The target is a DUF5675 domain-containing protein from Gammaproteobacteria.

Target sequence: MKLTRLKTSERGTFGKIQLPSGAVLSTLELPWLNNQRQISCIPASIYQCNIVNSPKFGRVYQVKDVPNRSHILIHAGNWTKDTQGCILVGMSNNDTQLFESRKALNLLMNELNGQSFKLEVIEAYE

Starting nanobody: QVQLVESGGGLVQAGGSLRLSCAVSGRTSPVSFIGWFRQAPGKEREFVAGIYLLTGLTYVADSAKGRFTISRDNAKNSVYLQMDSLKPEDTALYYCAAGKIRGPRQDDPGDPDDYWGQGTQVTVSS

Here is the predicted structure of the unmutated complex.
């Protein structure tokens, strides 16, 4: 699966993620701040993603082996304040927030059905 | 270039308060984020609190939530960390850092991603 970062500002890093079906969801991450824990998005790279049971978020995918980071998840949230470096998914966005993040996460989880996958994170800023 | 000068550190008893100041000077137009980090002996540097300069959005690490408050004074080009209810485990060298959000442009080869002050010592006695 490919996550393409499209815009970044103090309001967050907005992008798109393409599911195996060809469906496209919106994404939101923090801005890049040198991979600093709690305040930065993760480095652009290829990551293995596996199902985990998070005490806070329940059954979600974890992005594994991020340099100097831990517990990087794909989970629900509409605003940058909802993440400390995790990837948020939504049905749409307005360059300030995501919309319908729970619905988007459910679509992603249903389509992947617990199967592990590789996530390629790329930057394609205008 | 951006220069950062921390002040306000010192020795304080547990339960006390300190206010750290970060004076920001130089070419500040690319700077989007000012943050406080700390490093205790034998530990990794950790994020404490930060503020985005355009939106005024603030982030506070879980270890400091409810005790520390970050603010800024644009007239003085300064960012403050108000530290209340200090504990011995807050003892550390506190750094101010300035970061730029990577935009749609590649980095200028001569322009660093972030800037760091020299640090100010905070010692909390029990």
């Amino acid at each position: 699966m490919k996550l393409t970062r499209l815009k970044t500002s103090e309001r967050g890093t907005f992008g798109k993620i393409q599911l195996p079906s060809g469906a496209v969801l919106s994404t939101l991450e923090l801005p890049w701040l040198n991979n600093q824990r709690q305040i930065s998005c993760i480095p652009a790279s290829i990551y293995q993603c596996n199902i985990v049971n998070s005490p806070k978020f329940g059954r979600v995918y974890q992005v594994k082996d991020v340099p100097n980071r831990s517990h990087i998840l794909i989970h629900a949230g509409n605003w940058t304040k909802d993440t400390q470096g995790c990837i948020l998914v939504g049905m749409s966005n307005n360059d300030t927030q995501l919309f319908e993040s729970r619905k988007a996460l459910n679509l992603l989880m249903n389509e992947l059905n617990g199967q592990s996958f590789k996530l390629e994170v790329i930057e394609a800023y205008e | 270039q951006v220069q950062l000068v921390e002040s306000g550190g010192g020795l304080v008893q547990a339960g006390g308060s300190l206010r750290l100041s970060c004076a920001v000077s130089g070419r500040t137009s690319p700077v989007s984020f000012i943050g406080w980090f700390r490093q205790a002996p034998g530990k990794e540097r950790e994020f404490v609190a930060g503020i985005y300069l355009l939106t005024g959005l603030t982030y506070v690490a879980d270890s400091a939530k409810g005790r520390f408050t970050i603010s800024r004074d644009n007239a003085k080009n300064s960012v403050y960390l108000q530290m209340d209810s200090l504990k011995p485990e807050d003892t550390a060298l506190y750094y101010c850092a300035a970061g730029k959000i990577r935009g749609p442009r590649q980095d200028d080869p001569g322009d660093p991603d972030d800037y760091w002050g020299q640090g100010t010592q905070v010692t909390v006695s029990s």

All structures and outcomes here are computed predictions; no affinity has been measured.

The first design carries p.Asp107Val in CDR3 (numbering runs sequentially along each chain). Asp107 has no lasting contact with the target. The variant is predicted to lose affinity, so the starting nanobody remains the current lead. No reliable binding pose emerges, and the contacts do not explain why.

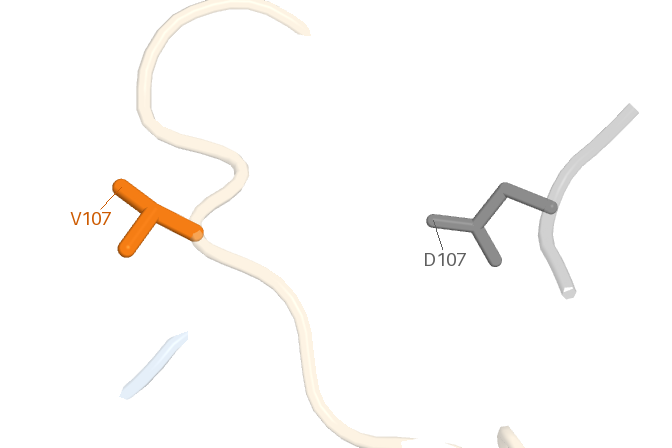
Close-up of p.Asp107Val on the earlier pose, old side chain gray and new orange; target residues, blue in close-ups, are too distant to appear. Here and below, any dashes link polar atoms that lie close in one sampled model; the description keeps to bonds found in a majority of the models.

Next is p.Ser32Lys/p.Phe33Ile/p.Arg102Ile/p.Arg105Leu. Ser32 grazes target Glu10, Phe33 rests against target Leu33 and Ile39, Arg102 lies on target Trp32, and Arg105 has no regular partner. Modelled binding drops sharply. The binder cannot be placed with confidence; lost hydrophobic packing may contribute, but the four replacements are not separated.

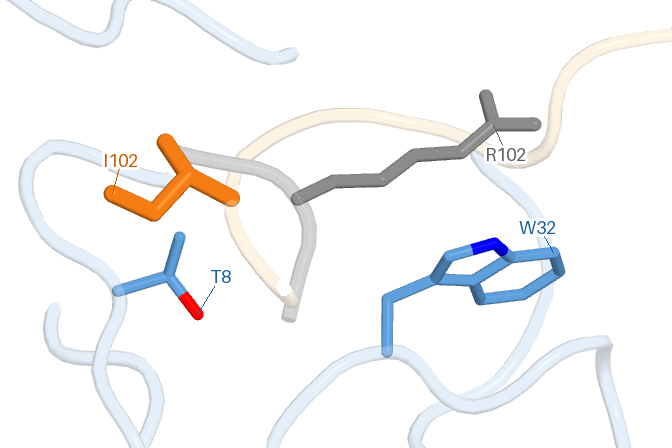
The p.Arg102Ile replacement beside target Thr8 and Trp32.

In p.Tyr52Pro/p.Leu57Tyr/p.Gly103Tyr/p.Arg105Lys, the outgoing Tyr52 contacts target Glu10, Pro31 and Leu33. Leu57 brushes target Glu10, Gly103 skims target Thr8 and Tyr125, and Arg105 is unengaged. Against the current lead, this design likely loses heavily on binding. It has no dependable pose, perhaps because proline removes an aromatic surface and constrains CDR2.

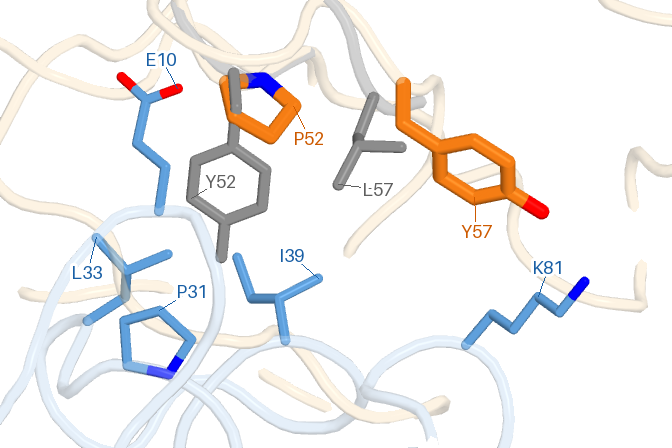
The p.Tyr52Pro/p.Leu57Tyr replacements on the earlier pose, with target Glu10, Pro31, Leu33, Ile39 and Lys81.

The next design is p.Thr55Ile/p.Pro104Gln. Thr55 in CDR2 touches target Glu10 and Arg11, hydrogen bonding to Glu10 through both backbone and side chain. Pro104 in CDR3 leans on target Tyr125. Predicted affinity stands far above that of the current lead, and both replacements are carried forward. Ile55 keeps the packing and backbone bond, so the hydroxyl appears dispensable. Gln104 reaches target Trp32 and Pro43, hydrogen bonds to the backbone of target Ala44, and bonds through its own backbone to target Glu123. This longer, polar side chain may anchor CDR3, although neither replacement is tested alone.

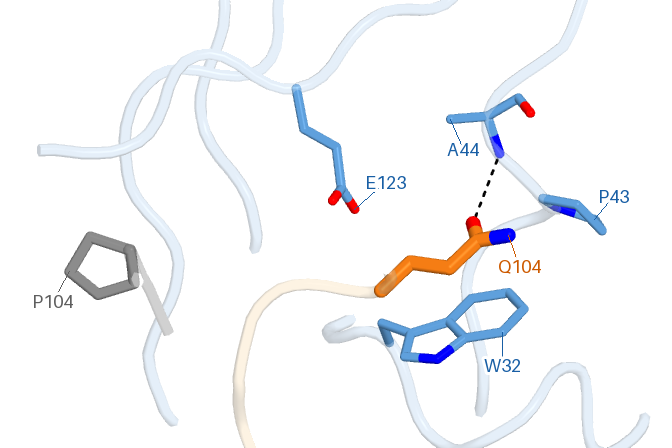
The p.Pro104Gln replacement with target Trp32, Pro43, Ala44 and Glu123, the old binder overlaid on the new pose.

With p.Val31Ile/p.Ser32Asn/p.Leu54Asn/p.Gly99Phe, all three CDRs change. Val31 has no steady partner, Ser32 touches target Glu10, the Leu54 backbone bonds to that glutamate, and Gly99 grazes target Leu33. After these replacements, computed affinity is higher, and this design becomes the current lead. Ile31 stays unengaged, Asn32 and Asn54 each add a hydrogen bond to target Glu10, and Phe99 covers target Leu33, Gln36 and Ile39. Arg102 regains a contact with target Trp32, while Gln104 lets go of target Trp32, Pro43 and Ala44. Amides donating to a carboxylate and a ring covering a largely nonpolar patch could both contribute.

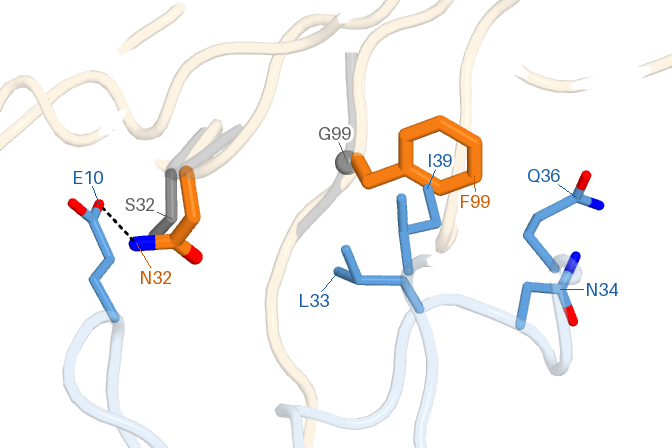
The p.Ser32Asn/p.Gly99Phe replacements with target Glu10, Leu33, Asn34, Gln36 and Ile39.

The p.Leu57Gly replacement removes a CDR2 side chain that only brushes target Thr80. The variant is expected to keep about the affinity of the current lead, which stays in place. Gly57 makes no lasting contact, suggesting that the leucine adds little.

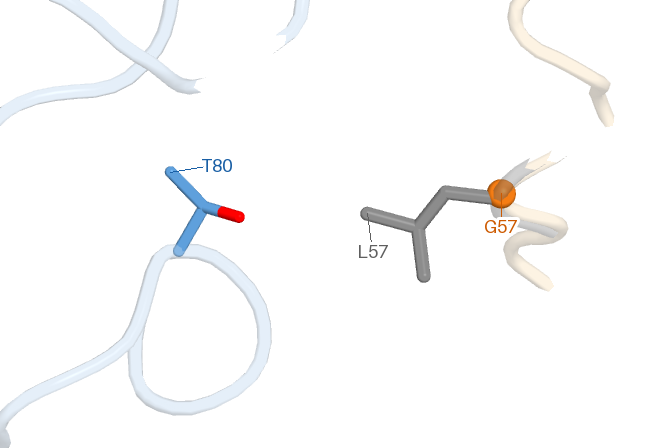
The p.Leu57Gly replacement near target Thr80.

Next, p.Tyr52Ile/p.Arg102Thr changes the tyrosine lying against target Glu10 and Pro31 and the arginine on target Trp32. Binding falls steeply, per the model. No trustworthy pose is found; the shorter, branched side chains may fail to reach those surfaces.

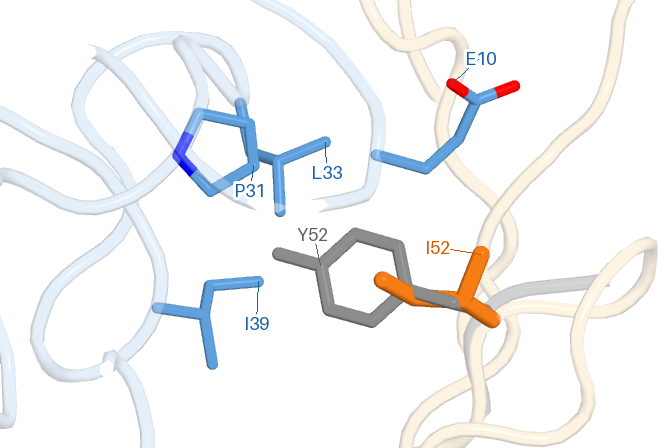
The p.Tyr52Ile replacement with target Glu10, Pro31, Leu33 and Ile39.

The p.Ile101Phe design alters a CDR3 residue nestled against target Ser9, Glu10 and Pro31. Against the current lead, it likely loses on binding by a wide margin. Phe101 keeps those partners and adds target Leu33, while binder Phe37 and Asp114 also gain packing. However, Asn32 loses target Glu10, and Tyr59 stops packing against target Lys81. The bulkier ring may shift the binder away from more valuable contacts.

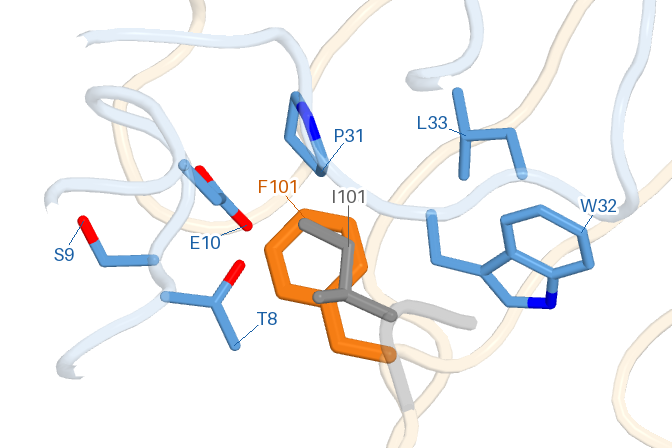
The p.Ile101Phe replacement among target Ser9, Glu10, Pro31 and Leu33.

In p.Tyr59Glu, the original CDR2 tyrosine hydrogen bonds to target Thr80 and lies along target Lys81. Modelled affinity stands far below that of the current lead. Glu59 scarcely reaches the lysine, Asn32 loses its bond to target Glu10, and Ile55 leaves target Arg11. A complementary charge seems a poor substitute for the ring's reach and surface.

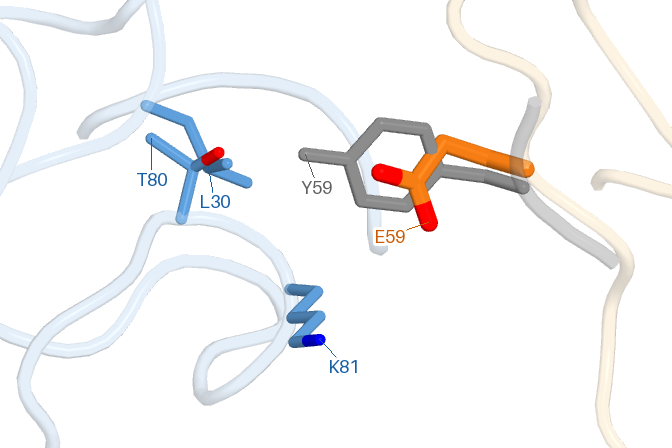
The p.Tyr59Glu replacement with target Leu30, Thr80 and Lys81.

The p.Phe33Ile design changes the CDR1 ring seated on target Leu33 and Ile39. Afterward, predicted affinity is much lower. Ile33 holds only target Leu33, and Tyr59 loses its packing with target Lys81. Hydrophobicity alone appears insufficient without the size to span the patch.

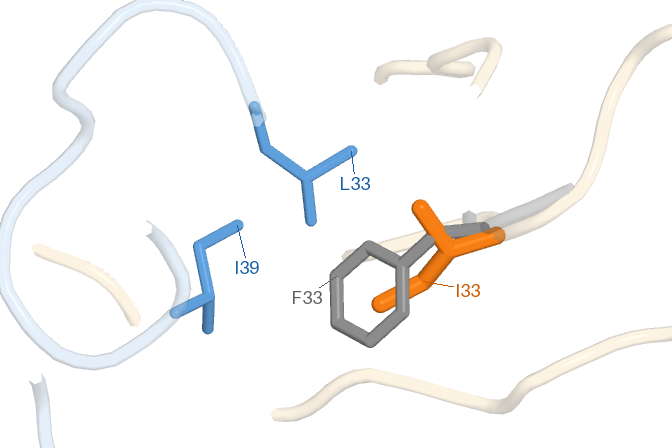
The p.Phe33Ile replacement beside target Leu33 and Ile39.

Four starting residues return in p.Asn32Ser/p.Ile55Thr/p.Phe99Gly/p.Gln104Pro. Asn32 bonds to target Glu10, Ile55 touches target Glu10 and Arg11, Phe99 covers target Leu33, Gln36 and Ile39, and Gln104 now rests on target Thr8. The variant is predicted to lose a great deal of affinity. Thr55 restores a bond to target Glu10 but misses Arg11, Ser32 and Pro104 make only glancing contact, and Gly99 makes none that lasts. The combined loss of packing probably outweighs the recovered bond.

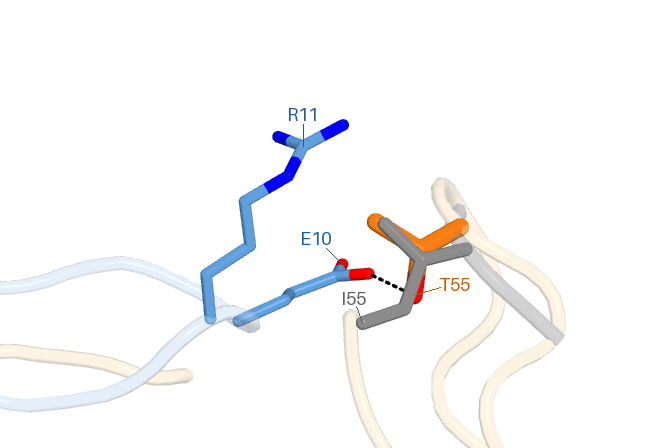
The p.Ile55Thr replacement with target Glu10 and Arg11.

On its own, p.Phe99Asp exchanges the ring over target Leu33, Gln36 and Ile39 for a small acid. Computed binding drops sharply. No convincing pose remains, plausibly because a carboxylate is costly to bury against nonpolar side chains.

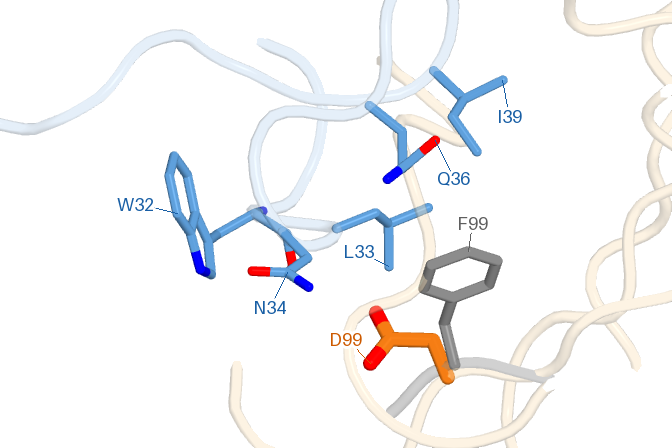
The p.Phe99Asp replacement on the earlier pose, near target Leu33, Gln36 and Ile39.

The p.Gly103Pro design changes a CDR3 glycine that skims target Thr8 and Tyr125. Against the current lead, it likely wins on binding, and it is carried forward. Pro103 settles against target Tyr125, Gln104 takes over target Trp32 from binder Arg102, and framework Phe37 meets target Gln36 and Ile39. Proline may both supply a nonpolar surface and stiffen the loop in a useful shape.

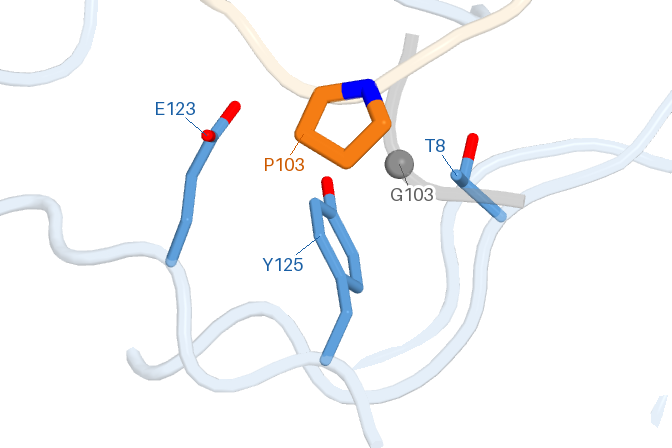
The p.Gly103Pro replacement with target Thr8, Glu123 and Tyr125.

Next is p.Gln104Val. In the current lead, Gln104 contacts target Trp32 and Pro43 and hydrogen bonds with target Ala44 and Glu123. Expected affinity stands below that of the current lead. Val104 finds no steady partner, probably because it lacks glutamine's length and amide.

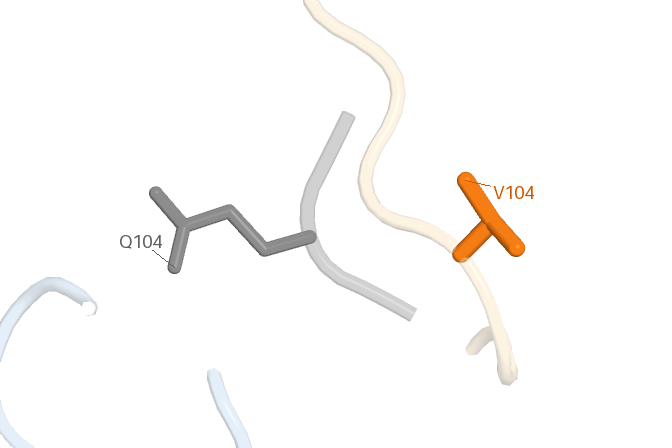
The p.Gln104Val replacement, the old binder overlaid on the new pose, with no target residue near enough to draw.

In p.Asn54Lys/p.Pro103Tyr, the outgoing asparagine bonds to target Glu10 and the proline rests on target Tyr125. After these replacements, modelled affinity is lower. Lys54 keeps its packing and backbone bond but, despite its positive charge, loses the side-chain bond to the glutamate. Tyr103 meets target Thr8 instead, and Gln104 slips off target Trp32 and Pro43. Either replacement could be responsible.

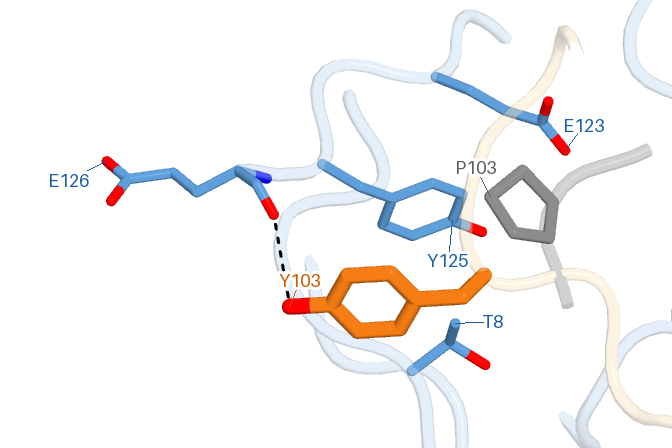
The p.Pro103Tyr replacement with target Thr8, Glu123, Tyr125 and Glu126.

The p.Leu53Met/p.Arg102Pro design alters two light contacts, Leu53 with target Glu10 and Arg102 with target Trp32. The variant is expected to lose much of its affinity. It cannot be placed reliably. Such faint contacts do not explain this, though a second consecutive proline might distort CDR3.

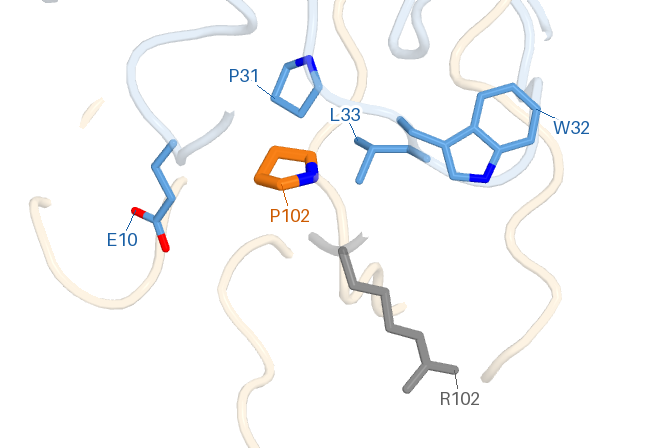
The p.Arg102Pro replacement on the earlier pose, with target Glu10, Pro31, Trp32 and Leu33.

In p.Asn32Ser/p.Ile55Thr/p.Lys100Arg/p.Gln104Ser, Asn32 and Ile55 start out on target Glu10, with Ile55 also on target Arg11. Lys100 grazes target Trp32 and Leu33, and Gln104 engages target Trp32, Pro43, Ala44 and Glu123. Binding drops steeply, per the model. Ser32, Arg100 and Ser104 make only faint contact, and Thr55 trades target Arg11 for another bond to Glu10. Binder Arg105 gains target Trp32 and a salt bridge to target Glu123, but nears the like-charged target Arg5. These gains apparently cannot offset the losses.

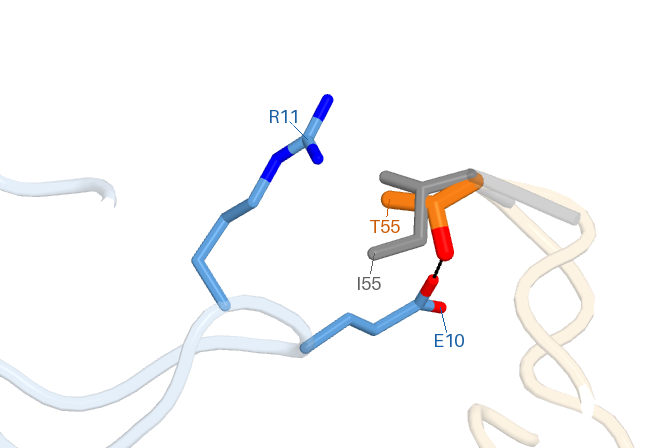
The p.Ile55Thr replacement next to target Glu10 and Arg11.

The best design overall is p.Val31Ile/p.Ser32Asn/p.Leu54Asn/p.Thr55Ile/p.Gly99Phe/p.Gly103Pro/p.Pro104Gln. It has a confidently modelled interface and is predicted to bind far better than the starting nanobody.

Final sequence: QVQLVESGGGLVQAGGSLRLSCAVSGRTSPINFIGWFRQAPGKEREFVAGIYLNIGLTYVADSAKGRFTISRDNAKNSVYLQMDSLKPEDTALYYCAAFKIRPQRQDDPGDPDDYWGQGTQVTVSS

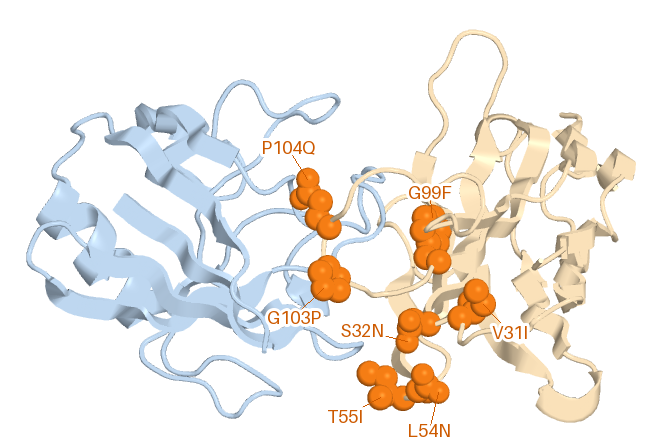
The final complex, target pale blue and binder pale orange, with side chains that differ from the start as orange spheres.

The predictions favor aromatic cover for target Leu33 and Ile39, supplied by binder Phe33 and Phe99, with framework Phe37 and Phe47 alongside. Around target Glu10 they favor the amides of binder Asn32 and Asn54 and packing from Tyr52, Ile55 and Ile101, although only position 101 in this group is varied alone. Binder Tyr59 suits target Thr80 and Lys81. In CDR3, a rigid Pro103 meets target Tyr125, and a long, polar Gln104 reaches target Trp32, Pro43 and Ala44. Binder Glu44 pairs with target Arg37 and binder Asp114 bonds to target Asn34, both untested by replacement.

The predictions argue against acids at binder positions 59 and 99, smaller branched side chains at 33 and 104, and a bulkier ring at 101. Caution also applies to binder positions 52 and 102, changed only in combinations that fare poorly, and to Asp107, where valine lowers predicted affinity even though the aspartate makes no steady contact.